The target is a 4Fe-4S ferredoxin-type domain-containing protein from Thermococci.

Target sequence: MLKESLCIGCGICAKACPFNAISIFEEEVRKIVFEPAKCGECEYECNDACPTHAIDGKPDDATLLFEYAHCARCGKKLKHVLKEAEYLSKKLESMGEDSQIAYLCDECKRKKIFDVATKYEGYLG

Starting antibody Fv, with heavy (HC) and light (LC) chains each numbered sequentially: VH: QVQLVQSGAEVKKPGASVKVSCKAFGYTFTDYDMHWVRQAPGQGLEWVGWISLSNGEARYAQKFQGRVTMTRDTSISTAYMELSRLRSDDTAVYYCARLYDGDYPYFDSWGQGTMVTVSS VL: DIQMTQSPSSVSASVGDRVTIACQASQYINKMLNWYQQRPGKAPQLLIYAASTLQSGVPSRFSGSGSGTDFTLTINSLQPEDFATYYCQQTVRFGYTFGGGTKLEIK

All structures and outcomes here are a model's predictions, not laboratory measurements.

Problem 1. With the starting design as the reference, what does the swap HC W50M in CDR-H2 do?

Solution. It ranks worse. The tryptophan lies against target C74, and the model cannot place the methionine variant reliably. A thin, flexible chain is probably a poor substitute for the broad ring.

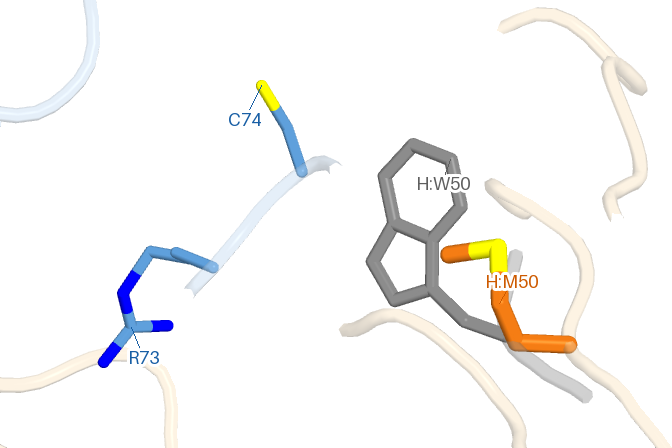
HC W50M beside target R73 and C74, with the old side chain gray, the new one orange and target residues blue. Here and below, any dashes link polar atoms that lie close in one sampled model; the text goes by what most predictions agree on, which may be fewer bonds.

Problem 2. How does HC R59V, also in CDR-H2, compare with the reference?

Solution. Predicted affinity is lower. The arginine hydrogen-bonds to the backbone of target C74 and rests on target G75. The variant's geometry is uncertain, but valine's short side chain has no donor to make that bond.

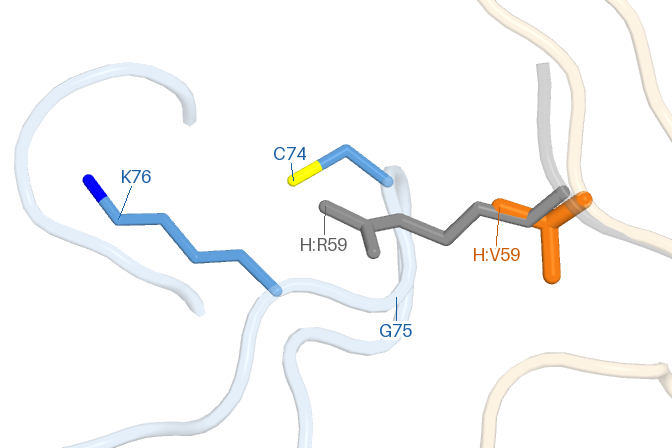
HC R59V with target C74, G75 and K76.

Problem 3. What happens with HC D33Q+G102D, in CDR-H1 and CDR-H3?

Solution. The pair is expected to hurt. HC D33 only grazes target R73, while HC G102 bonds to it through the backbone. No dependable structure emerges for the variant. Removing a negative charge near the arginine could matter, as could losing glycine's flexibility, but the two effects cannot be separated.

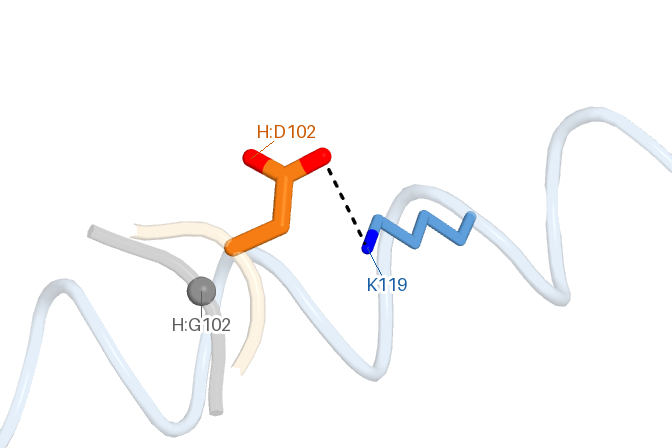
HC G102D with target K119.

Problem 4. How does an aromatic residue fare in HC R59Y?

Solution. By the model, this variant is less likely to bind. Its placement is unclear, so nothing shows tyrosine taking over the contacts with target C74 and G75. Taken with valine, the result suggests that this site suits arginine's long, flexible hydrogen-bond donor.

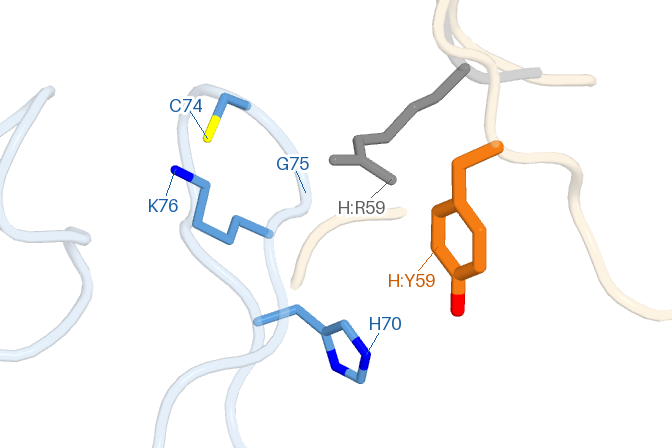
HC R59Y with target H70, C74, G75 and K76.

Problem 5. LC F94Y adds a hydroxyl in CDR-L3. What follows?

Solution. The design ranks worse. Phenylalanine lies along the target loop from A72 to G75. The model settles on no clear arrangement with tyrosine, whose hydroxyl may lack room or a polar partner there.

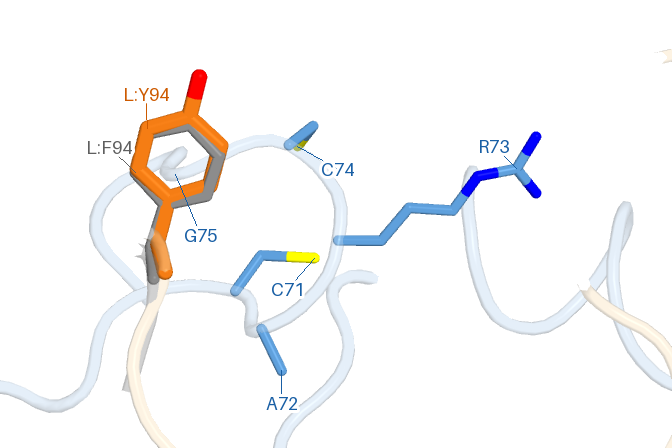
LC F94Y with target residues C71 through G75.

Problem 6. What is the effect of HC Y104V in CDR-H3?

Solution. It lowers predicted affinity. The tyrosine only brushes target R73 and Q100, and the valine variant has no trustworthy structure, so direct contacts do not explain the result.

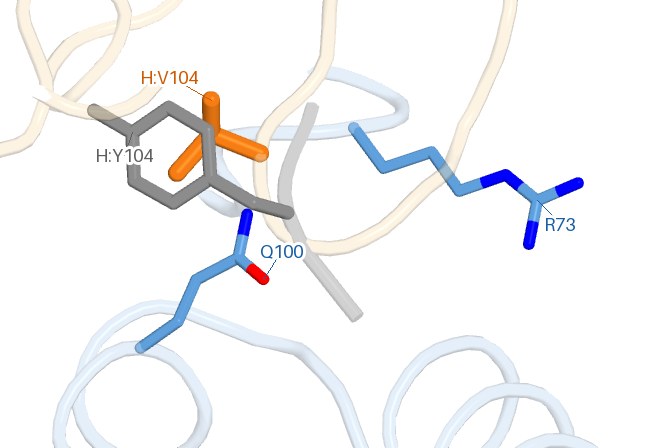
HC Y104V with target R73 and Q100.

Problem 7. How does a small polar side chain do in LC F94T?

Solution. This swap is expected to hurt. The new contacts are uncertain, but threonine is probably too short to cover target A72 through G75. With tyrosine also disfavored, a plain nonpolar ring seems the better match.

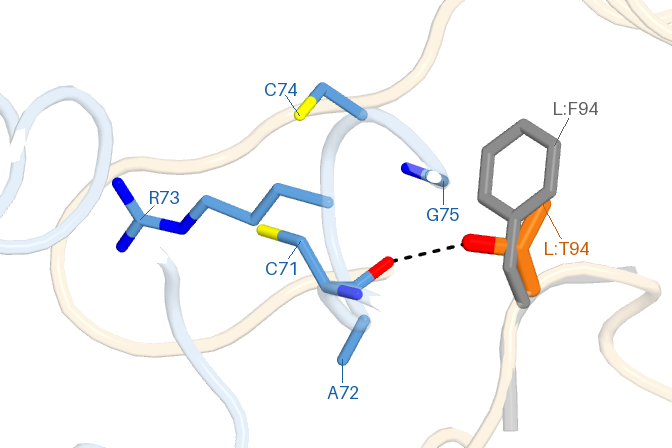
LC F94T with target residues C71 through G75.

Problem 8. Where does HC S54D+D101T, in CDR-H2 and CDR-H3, rank?

Solution. It ranks better and becomes the reference. HC D101 forms a salt bridge with target K111 and meets target R73 through packing and a backbone hydrogen bond. Threonine gives up the salt bridge, stays against R73, and hydrogen-bonds to both R73 and target D115. HC position 54, previously without a stable contact, now lightly touches target K111, and LC K31 gains packing on target E93.

A neutral hydroxyl plausibly suits the acidic D115 better than a carboxylate does, while HC D54 keeps a negative charge near K111. Neither swap is tested alone, so the credit belongs to the pair.

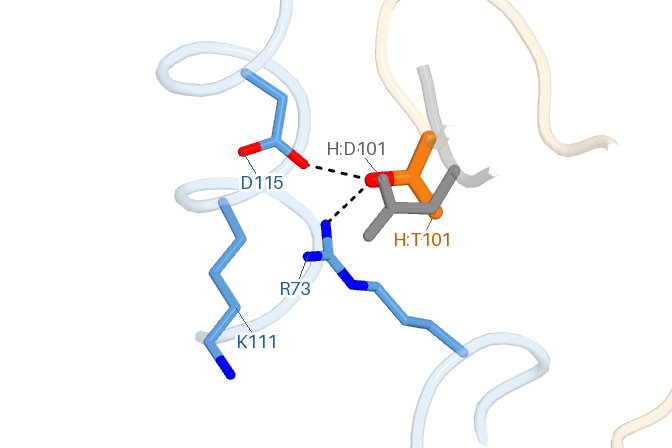
HC D101T with target R73, K111 and D115.

Problem 9. What does HC R59V+Y100W, spanning CDR-H2 and CDR-H3, do to this reference?

Solution. Predicted affinity falls. Valine loses the arginine's hold on target C74 and G75, while tryptophan leans on target K119 as the tyrosine does. A backbone hydrogen bond from HC G102 to target K112 also disappears. HC R59V is the likelier cause, since it ranks worse alone in trial 2; the tryptophan's own effect is unknown.

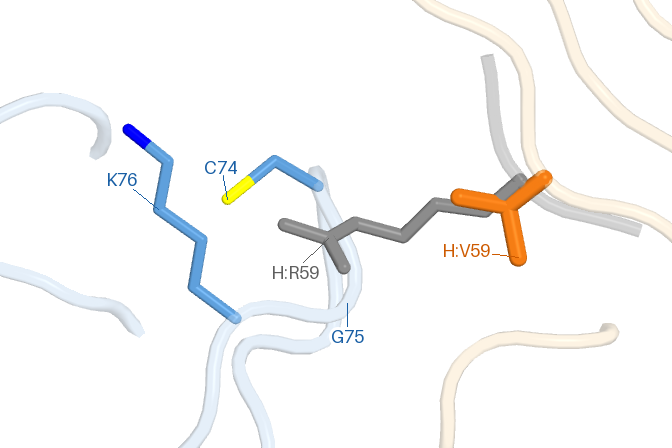
HC R59V with target C74, G75 and K76.

Problem 10. HC D31Y trades an acid for a ring in CDR-H1. What is the result?

Solution. It is expected to help, and the reference now includes it. The aspartate has only glancing contact with target R73 and D115, whereas tyrosine packs against target F114 and T118. Covering this surface with a ring, and removing an acid near D115, may both contribute.

Nearby, HC Y32 gains packing on target K119, HC T101 hydrogen-bonds to the same lysine, and HC D103 gains a backbone bond to target Q100. The backbone bond from HC G102 to target K112 is lost, along with HC P105's packing on Q100.

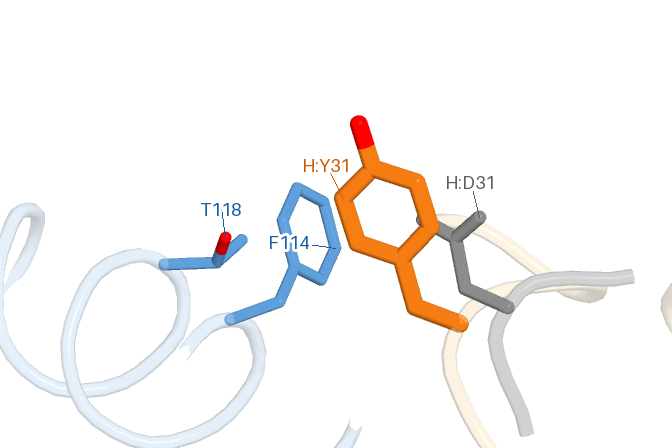
HC D31Y with target F114 and T118.

Problem 11. How does LC Y28R+Y96F, in CDR-L1 and CDR-L3, fare?

Solution. It ranks far worse. LC Y28 rests on E86 and K90 of a target helix, and LC Y96 both touches target A72 and hydrogen-bonds to its backbone. The variant cannot be placed with confidence. Phenylalanine lacks the hydroxyl that presumably makes that bond, and arginine may be repelled by K90, so either swap or both could be responsible.

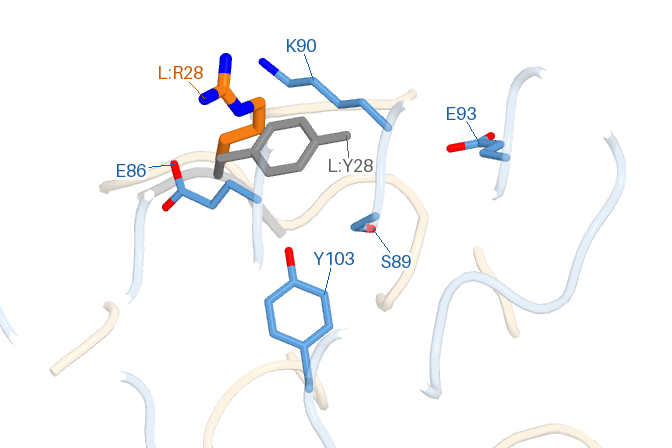
LC Y28R, overlaid on the reference's pose, with target E86, S89, K90, E93 and Y103.

Problem 12. What comes of enlarging two CDR-H3 residues with HC L99Y+P105L?

Solution. The model makes binding less likely. Tyrosine reaches target R73, where HC L99 has no lasting contact, and leucine packs against target A72 and Q100, where proline just skims Q100. However, HC T101 loses its bond to target K119, and Q100 loses both the backbone bond from HC D103 and the packing of HC Y104. The added bulk or the loss of proline's stiffness may reshape the loop at a net cost.

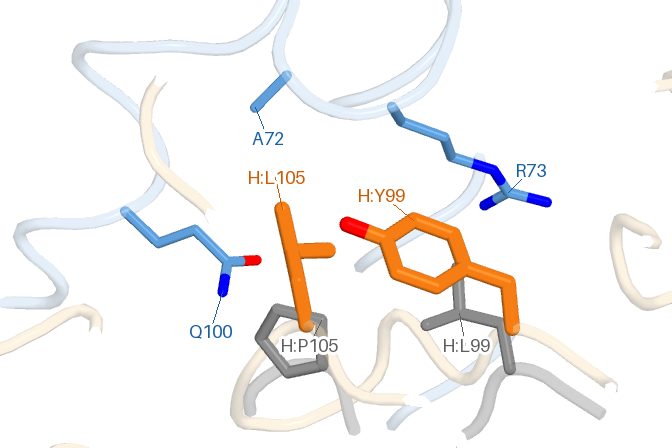
HC L99Y+P105L with target A72, R73 and Q100.

Problem 13. What does the single swap HC L99Q do?

Solution. Predicted affinity is far lower. The leucine has no steady partner on the target and the variant yields no reliable structure, so contacts offer no explanation. Leucine may support CDR-H3 through nonpolar packing within the antibody, a role that polar glutamine would fill poorly.

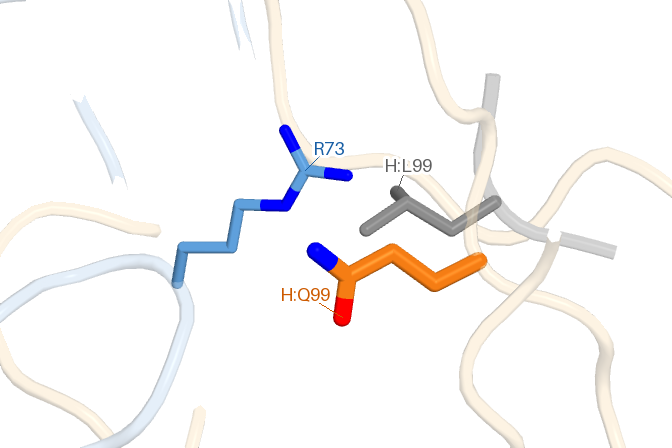
HC L99Q with target R73.

Problem 14. HC Y104G removes a side chain altogether. How does it rank?

Solution. It ranks worse. Tyrosine's packing on target Q100 gives way to backbone hydrogen bonds with Q100 and target K112, and HC T101 and G102 also gain backbone bonds to K112. Meanwhile, HC Y32 and T101 lose their contacts with target K119, and HC D103 loses its bond to Q100. The loop appears to rearrange, and its new bonds may not repay the lost contacts and added flexibility.

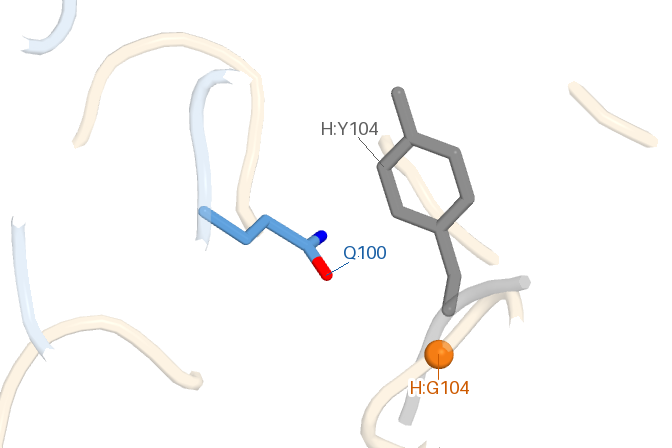
HC Y104G with target Q100.

Problem 15. What about a sizeable aliphatic residue there, HC Y104L?

Solution. It is expected to hurt. Leucine preserves the packing on target Q100, and HC P105 joins in. Yet, as with glycine, HC Y32 and T101 let go of target K119 and HC D103 loses its bond to Q100. Since valine, glycine and leucine all fall short, tyrosine may help set the loop's shape.

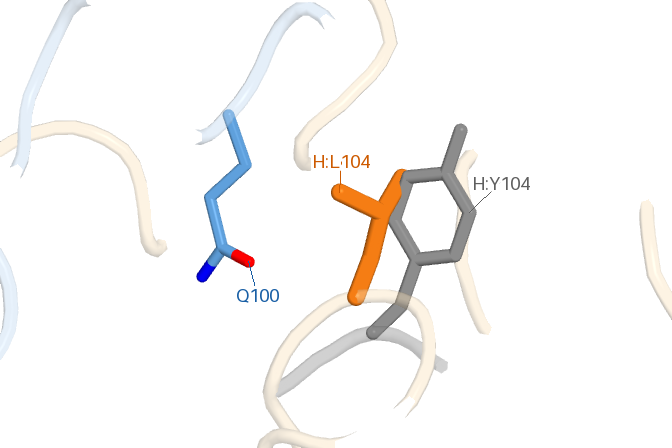
HC Y104L with target Q100.

Problem 16. How does LC R93H in CDR-L3 compare with the reference?

Solution. Predicted affinity is higher, and the swap is kept. Arginine makes only faint contact with target A72 and L82, while histidine settles against L82. A compact ring plausibly suits this nonpolar neighbor better than a long, charged chain. The gain comes even though target Q100 loses its backbone bond from HC D103 and its packing with HC Y104.

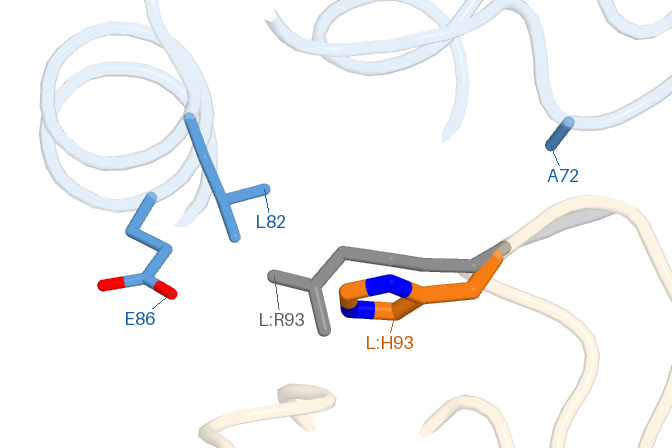
LC R93H with target A72, L82 and E86.

The best design carries HC D31Y+S54D+D101T and LC R93H. It ranks far better than the start, and its interface is predicted with moderate confidence.

Final sequence: VH: QVQLVQSGAEVKKPGASVKVSCKAFGYTFTYYDMHWVRQAPGQGLEWVGWISLDNGEARYAQKFQGRVTMTRDTSISTAYMELSRLRSDDTAVYYCARLYTGDYPYFDSWGQGTMVTVSS VL: DIQMTQSPSSVSASVGDRVTIACQASQYINKMLNWYQQRPGKAPQLLIYAASTLQSGVPSRFSGSGSGTDFTLTINSLQPEDFATYYCQQTVHFGYTFGGGTKLEIK

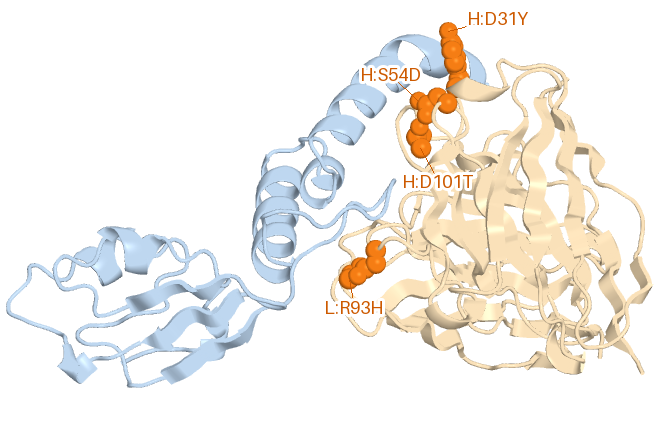
The final complex, with the target pale blue, the binder pale orange and side chains that differ from the start as orange spheres.

The predictions favor a binder that surrounds the target's A72 to G75 loop with rings and hydrogen-bond donors: tryptophan at HC 50, arginine at HC 59, phenylalanine at LC 94 and probably tyrosine at LC 96. Charged target residues call for polar partners. In the final model, HC D33 pairs with target R73, HC T101 bonds to target R73 and D115, and HC D54 forms a salt bridge with target K111, although T101 and D54 are supported only as a pair.

On the target's helices, the predictions favor tyrosine at HC 31 against F114 and histidine at LC 93 against L82. HC Y32 and Y100 cover target K119, LC Y28, N30 and K31 line the target's E86 to E93 stretch, and LC M32 and V92 meet target Y103, though none of these is varied alone.

The model also prefers keeping leucine at HC 99 and tyrosine at HC 104, despite their limited contact with the target. It disfavors shrinking or hydroxylating LC F94, replacing HC R59 with valine or tyrosine, and adding CDR-H3 contacts through bulk or flexibility that disturbs the rest of the loop.